Target, a SpoIIAA-like protein from Reichenbachiellaceae: MAGYSLINHKGKEILYVDYTGMGKDEILKVMDDATAYALELNRPMLRLSNMTDVFAVKEVVEKAKESGKTTNHLTIKRAAVGITGAKKVLFNAFNRFSGNNTRAFDSVDDAKDWLVI

Starting nanobody, numbered sequentially along its chain: EVQLVESGGGVVQPGRSLRLSCAASGFLLYYFILHWVRQAPGKGLEWIGNIRSHDPIKYNPSLKSLVTISRDDSTNTLYLQMNSLRAEDTAIYYCARGPAKRRLRRPKKGTMNYWGKGTLVTVSS

The two are predicted to dock like this:
């Protein structure tokens, strides 16, 4: 089962990756699969990651940085939901990494609305 | 530019072993499914196996005991080890990149997007 999809919101395409409730090994696999998908599409994209109920671990943050380096040239805007509690520290560190400007939102709907402006 | 270049072919005596290499450029092997395929004289293409991160390596059951596929991510190189070679193993050996793992709407069946030129292995006395 894929953890990612292309969705249409108000006429614009968003690459949505839903990590909700996944453990480390699933997240790493889904992130690599979504990265390969983005590279094969090879066109500018809006991106949304749902990190709800994700356990924050170093390996996931490092994989996210690698994915960002590989796909940053294809990324127009990036949003995340589910960035709560201790995850905020790791999120802020990730965002200071070059090319990983990701804006956090409280809901998927708010994130989608911001992505399409 | 995506490029795959096979090497390591040549004439080899029956019973010997041979390792083929496939050097990739323009993309990272890590992210994609990679295949080995061969074509013997006068025959169709025969799938040997594939490798993909996070999945077990898969082999054609008829060749499983004779071959080993591996990948070196630091050199971006795919390998095929072949053992106990016989005359029927004479073929052109290709490496190929399949599509990304899945498109979410309608994933296409494993069509290989990029192929190398192949390397000839001749098993002969």
């Amino acid at each position: 089962m894929a953890g990612y999809s292309l969705i249409n919101h108000k006429g614009k395409e968003i690459l949505y990756v839903d990590y909700t409730g996944m453990g480390k090994d699933e997240i790493l696999k889904v992130m690599d699969d979504a990265t390969a998908y983005a590279l094969e599409l090879n066109r500018p994209m809006l991106r949304l990651s749902n990190m709800t109920d994700v356990f924050a671990v170093k390996e996931v943050v490092e994989k996210a940085k690698e994915s960002g380096k590989t796909t940053n040239h294809l990324t127009i805007k990036r949003a995340a939901v589910g960035i709560t509690g201790a995850k905020k520290v790791l999120f802020n560190a990730f965002n200071r990494f070059s090319g990983n400007n990701t804006r956090a939102f409280d809901s998927v709907d708010d994130a989608k609305d911001w992505l399409v402006i | 530019e995506v490029q795959l270049v096979e090497s390591g072919g040549g004439v080899v005596q029956p019973g010997r072993s041979l390792r083929l290499s496939c050097a990739a450029s323009g993309f990272l092997l890590y992210y994609f499914i990679l295949h080995w395929v061969r074509q013997a004289p006068g025959k169709g293409l025969e799938w040997i196996g594939n490798i993909r991160s996070h999945d077990p390596i898969k082999y054609n059951p008829s060749l499983k005991s004779l071959v080993t596929i591996s990948r070196d991510d630091s050199t971006n190189t795919l390998y095929l080890q072949m053992n106990s070679l016989r005359a029927e193993d004479t073929a052109i050996y290709y490496c190929a990149r399949g599509p990304a793992k899945r498109r979410l709407r309608r994933p296409k069946k494993g069509t290989m997007n990029y192929w190398g030129k192949g390397t000839l292995v001749t098993v002969s006395s």

Every structure described here, like every gain, loss or neutral result, is computed rather than measured.

## Candidate 1

Problem: How do Y30N in the binder's CDR1 loop and L104N in its CDR3 loop affect the starting design?

Solution: The pair is predicted to diminish binding. Two sizeable, largely hydrophobic side chains become small amides, but neither design docks reliably, so no contact explains the result.

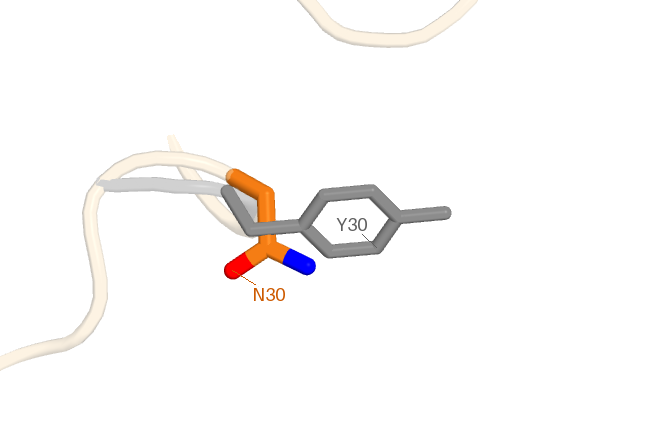
Y30N, with the old side chain in gray overlaid on the new in orange; target residues, blue in close-ups, are too distant to appear. These views use one predicted model apiece and draw its polar contacts as dashes; some don't hold up in repeat predictions, and the text doesn't count them.

## Candidate 2

Problem: What follows from Y31E in CDR1 and H54Y in CDR2?

Solution: This candidate underperforms in silico. One ring gives way to an acid while another grows, and the binder's placement remains too uncertain to blame either.

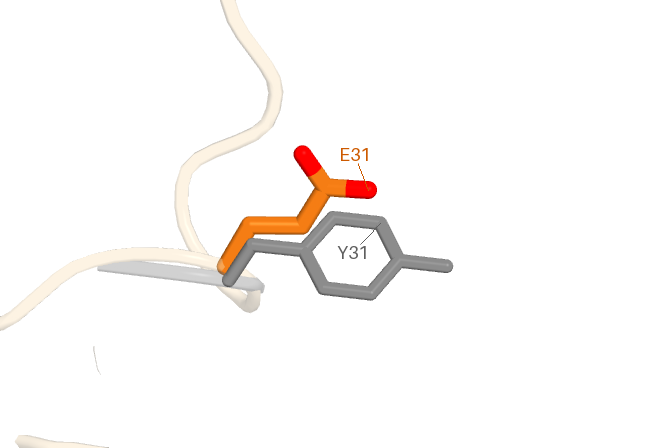
Y31E in overlay, with no target residue near enough to draw.

## Candidate 3

Problem: How does Y30P in CDR1 fare alongside D55I in CDR2?

Solution: The result is a predicted loss. Proline restricts the backbone and isoleucine removes a charge, but without a dependable complex the cause stays open.

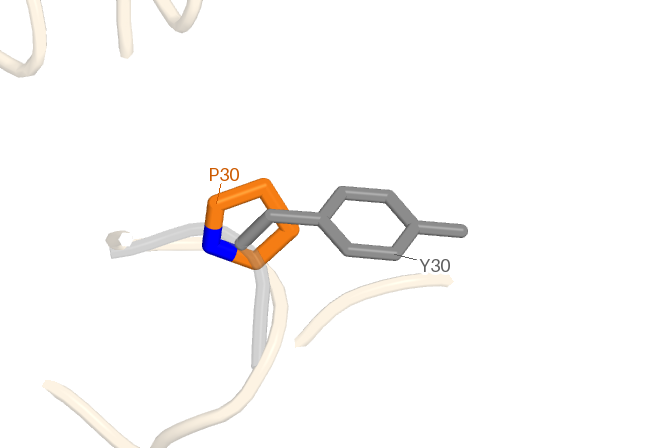
Y30P in overlay, with no target residue in range.

## Candidate 4

Problem: What happens with D55G in CDR2 and A100H in CDR3?

Solution: Together they are predicted to diminish binding. One loop gains flexibility and the other bulk, with no settled interface to show which matters.

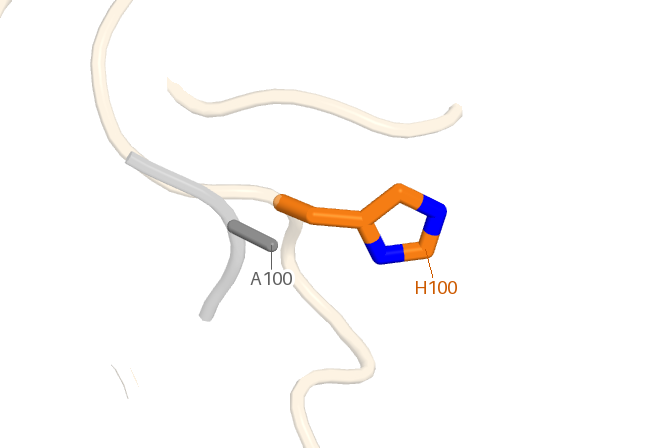
A100H with the binders superimposed and no target residue nearby.

## Candidate 5

Problem: What does the charge reversal K101D do in CDR3?

Solution: It brings a predicted loss. Aspartate appears to suit this position less than lysine, though the uncertain docking identifies no target residue that repels it.

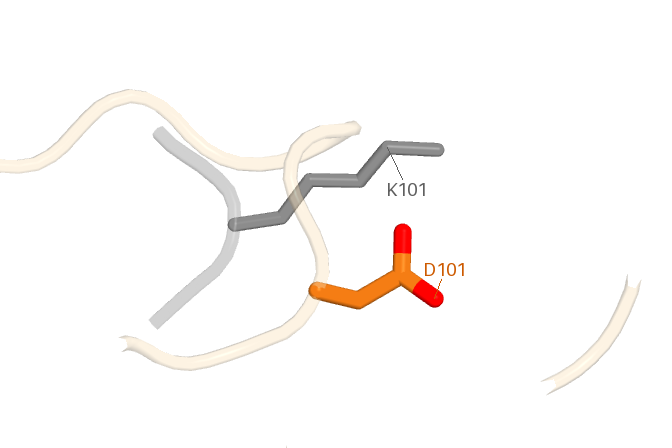
K101D in overlay, with no target residue close enough to show.

## Candidate 6

Problem: How do H54F in CDR2 and R102M in CDR3 compare with the parent sequence?

Solution: They underperform in silico. Both side chains become more hydrophobic, yet the binder still finds no convincing orientation.

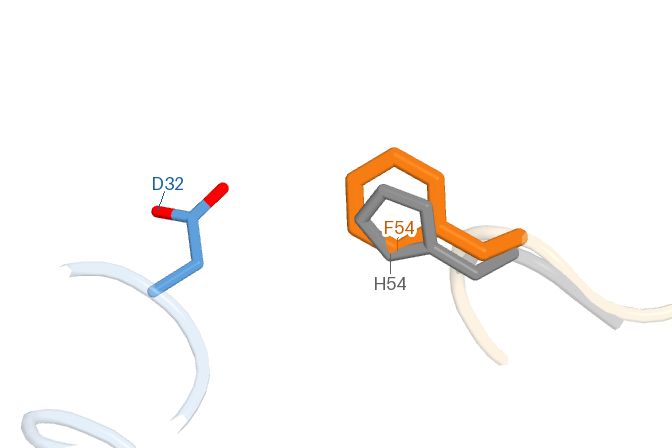
H54F in overlay, beside target Asp32.

## Candidate 7

Problem: What is the effect of P99R in CDR3?

Solution: It is predicted to diminish binding. Exchanging proline for a long, positive side chain yields no trustworthy contacts, and the starting design remains the parent sequence.

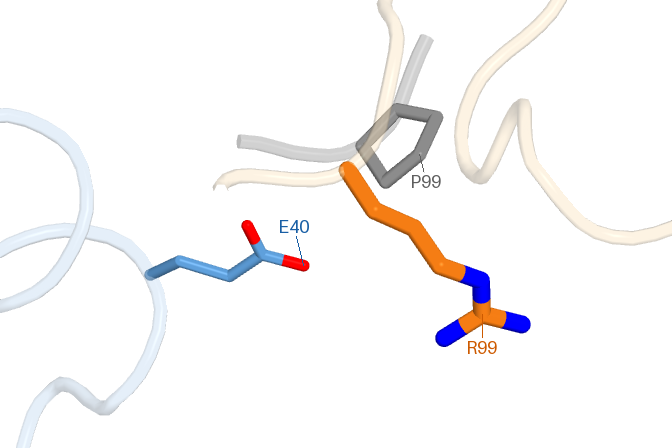
P99R with target Glu40.

## Candidate 8

Problem: What comes of pairing P99I with R102P in CDR3?

Solution: The pair gives a large predicted gain and becomes the parent sequence. The binder, previously without a reliable placement, now has a defined interface. Its Ile99 rests against Glu40 on a target helix, while its Pro102 nestles against target Tyr37 in that helix and Tyr4 in a strand.

Proline rings pack well against aromatic faces, and isoleucine can cover the nonpolar stem of glutamate. Relocating a proline may also reshape the loop. Neither change is tested alone, so the credit belongs to the pair.

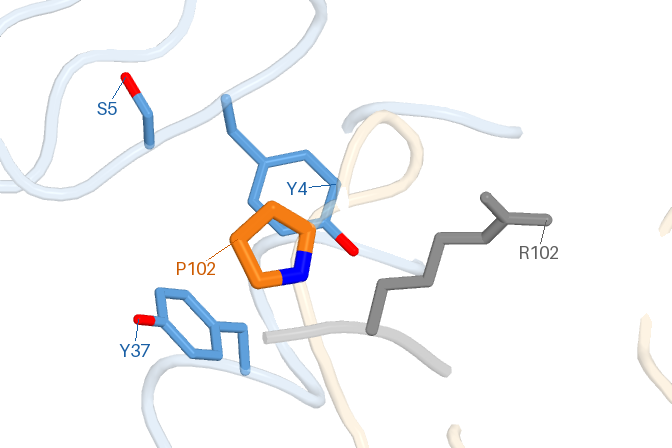
R102P with target Tyr4, Ser5 and Tyr37.

## Candidate 9

Problem: What does lengthening a CDR2 acid through D55E do?

Solution: It produces a predicted loss, so Asp55 stays. The binder's aspartate forms a salt bridge with target Lys29. Glutamate keeps that bridge and adds packing against the same lysine, so the contacts do not explain the decline. The longer side chain may be costlier to hold in place.

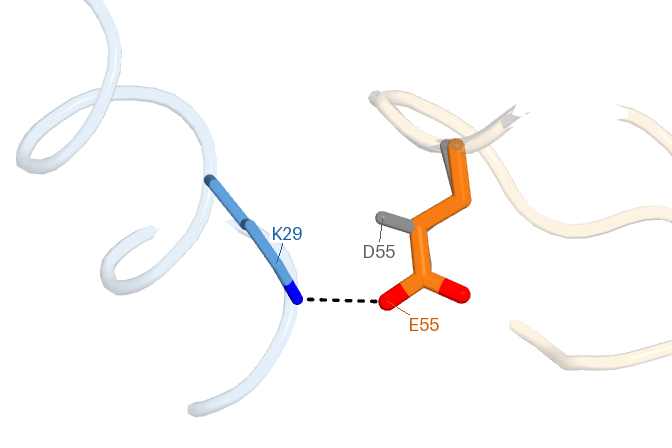
D55E with target Lys29.

## Candidate 10

Problem: How does the binder respond to K101L in CDR3?

Solution: Predicted binding is essentially unchanged, and the parent sequence stays. Binder Lys101 makes a backbone hydrogen bond to target Tyr4, whereas leucine here only grazes target Tyr4 and Tyr37. The positive charge therefore seems dispensable, although aspartate fares poorly in the starting design.

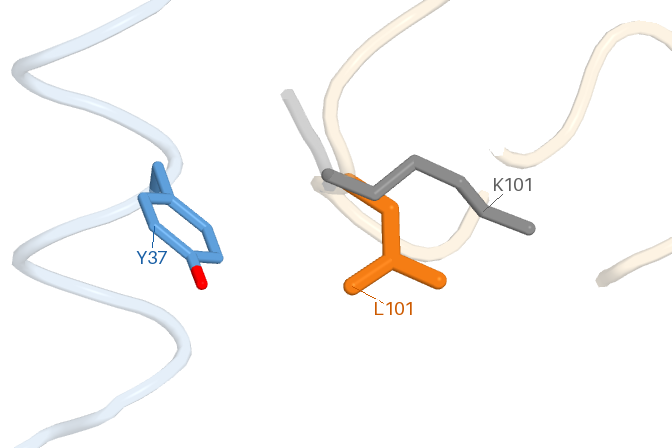
K101L with target Tyr37.

## Candidate 11

Problem: What if K101L comes with R52K in CDR2?

Solution: The combination is predicted to boost binding, and both changes carry forward. Binder Lys52, like the arginine before it, forms a salt bridge with target Asp33 while lying near the similarly charged target Lys29. Binder position 101 trades its backbone hydrogen bond to target Tyr4 for a faint contact with Tyr37.

Since K101L alone is neutral, R52K probably makes the difference, by itself or in concert with leucine. Lysine may fit better between these target charges, but the contacts show no clear advantage.

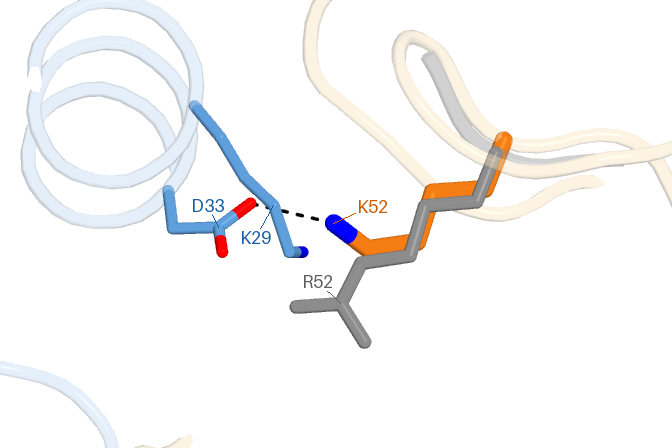
R52K with target Lys29 and Asp33.

## Candidate 12

Problem: What results from L28P in CDR1?

Solution: It outperforms the parent sequence in silico and is kept. Binder Leu28 has no lasting contact with the target, whereas Pro28 lies against target Leu39. The proline ring offers this helical leucine a compact nonpolar partner, and its restricted backbone may also steady CDR1.

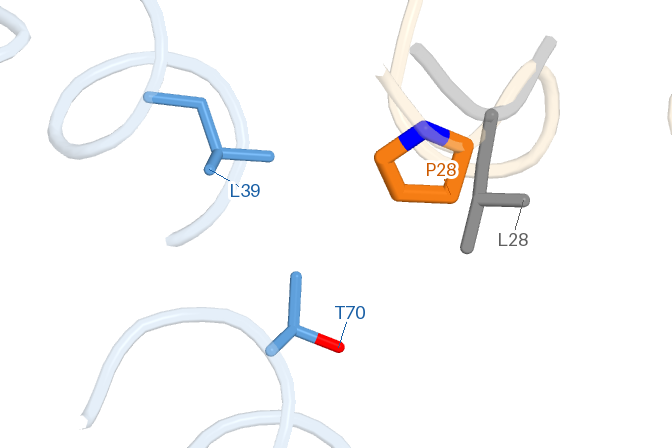
L28P with target Leu39 and Thr70.

## Candidate 13

Problem: What happens when R103G removes a CDR3 side chain?

Solution: The predicted effect is neutral, and Arg103 stays. The binder's arginine only brushes target Ala2, while glycine makes a main-chain hydrogen bond with the backbone of target Tyr4. Added loop flexibility may offset the value of that bond.

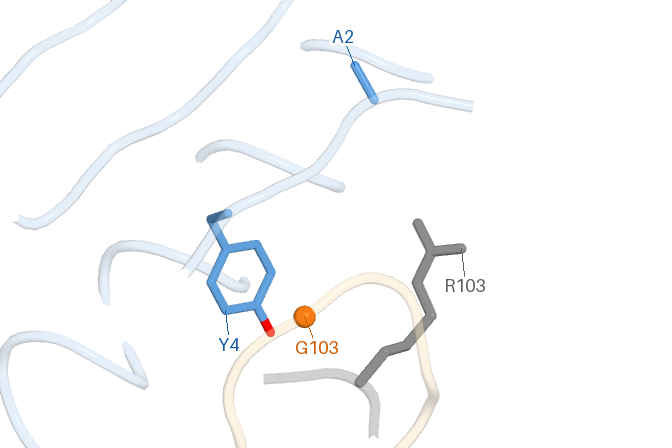
R103G with target Ala2 and Tyr4.

## Candidate 14

Problem: How does Y31N in CDR1 fare?

Solution: It causes a large predicted loss and is dropped. Binder Tyr31 lies against target Asp32, Thr35, Ala36 and Thr70, all in helices. With asparagine, the binder no longer docks convincingly. The broad aromatic ring probably anchors CDR1 across a surface that a small amide cannot cover.

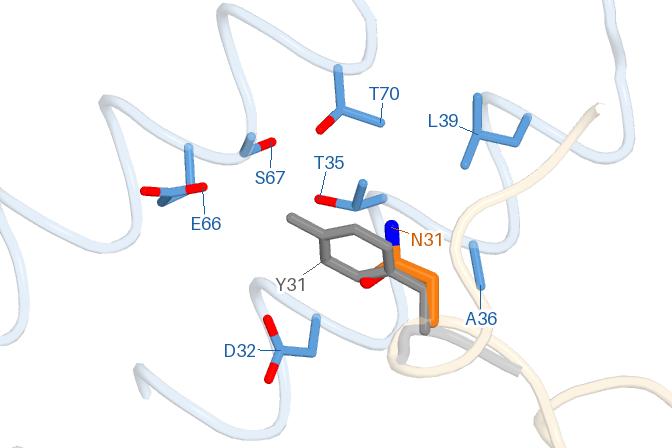
Y31N overlaid on the parent sequence's pose, with target residues including Asp32, Thr35, Ala36 and Thr70.

## Candidate 15

Problem: What does R103G do together with M112L, also in CDR3?

Solution: The pair is predicted to diminish binding and is not kept. Binder Gly103 again replaces a light touch on target Ala2 with a backbone hydrogen bond to Tyr4. Neither methionine nor leucine at binder position 112 holds a steady target contact, but a hydrogen bond to target Glu40 shifts from binder Asn113 to Tyr114.

Because R103G alone is neutral, M112L is the likelier cause, alone or in combination, perhaps by rearranging the base of the loop.

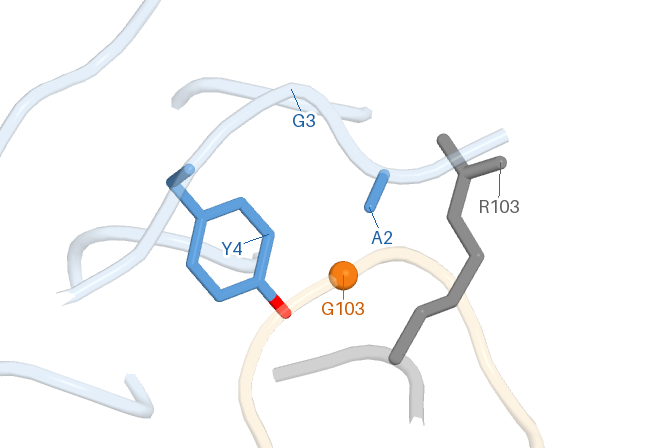
R103G with target Ala2, Gly3 and Tyr4.

## What the predictions favor

The best design overall is candidate 12, which carries L28P, R52K, P99I, K101L and R102P and shows a large predicted gain over the start.

Its sequence: EVQLVESGGGVVQPGRSLRLSCAASGFPLYYFILHWVRQAPGKGLEWIGNIKSHDPIKYNPSLKSLVTISRDDSTNTLYLQMNSLRAEDTAIYYCARGIALPRLRRPKKGTMNYWGKGTLVTVSS

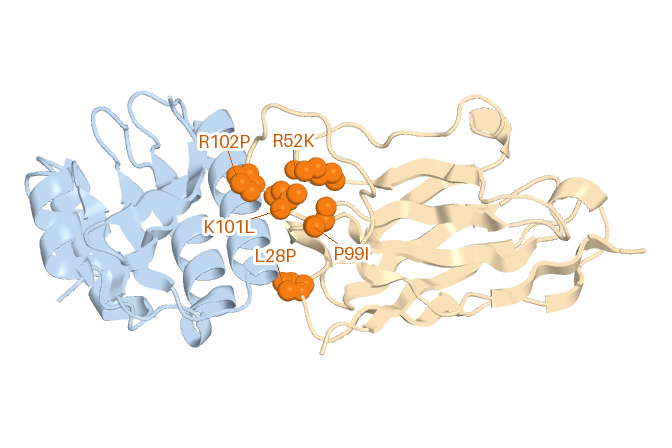
The final complex, with the target in pale blue, the binder in pale orange and side chains that differ from the start as orange spheres.

In CDR1, the predictions favor rings laid against the target's helical surface. Binder Tyr31 appears especially important, supported by Pro28 against target Leu39 and Phe32 against target Ala36 and Leu39. Binder Tyr30 adds hydrogen bonds to target Asp32 and Lys63.

In CDR2, they favor complementary charges of suitable length: binder Lys52 for target Asp33, and the short binder Asp55 for target Lys29. Binder His54 fits against target Leu28, Lys29 and Asp32, and hydrogen bonds to the last.

In CDR3, they favor nonpolar packing, with binder Pro102 against target Tyr4 and Tyr37, and binder Ile99 and Ala100 against target Glu40. That glutamate also receives a salt bridge from binder Arg97 and hydrogen bonds from Asn113 and the Ala100 backbone. In the final complex, binder Leu101 makes a backbone hydrogen bond to target Tyr4, which needs no charged side chain.

The predictions disfavor shrinking binder Tyr31 to asparagine, lengthening Asp55 to glutamate and combining M112L with R103G, as well as K101D or P99R in the starting design. They favor aromatic and nonpolar packing framed by matched charges, and an extra contact alone does not ensure a predicted gain.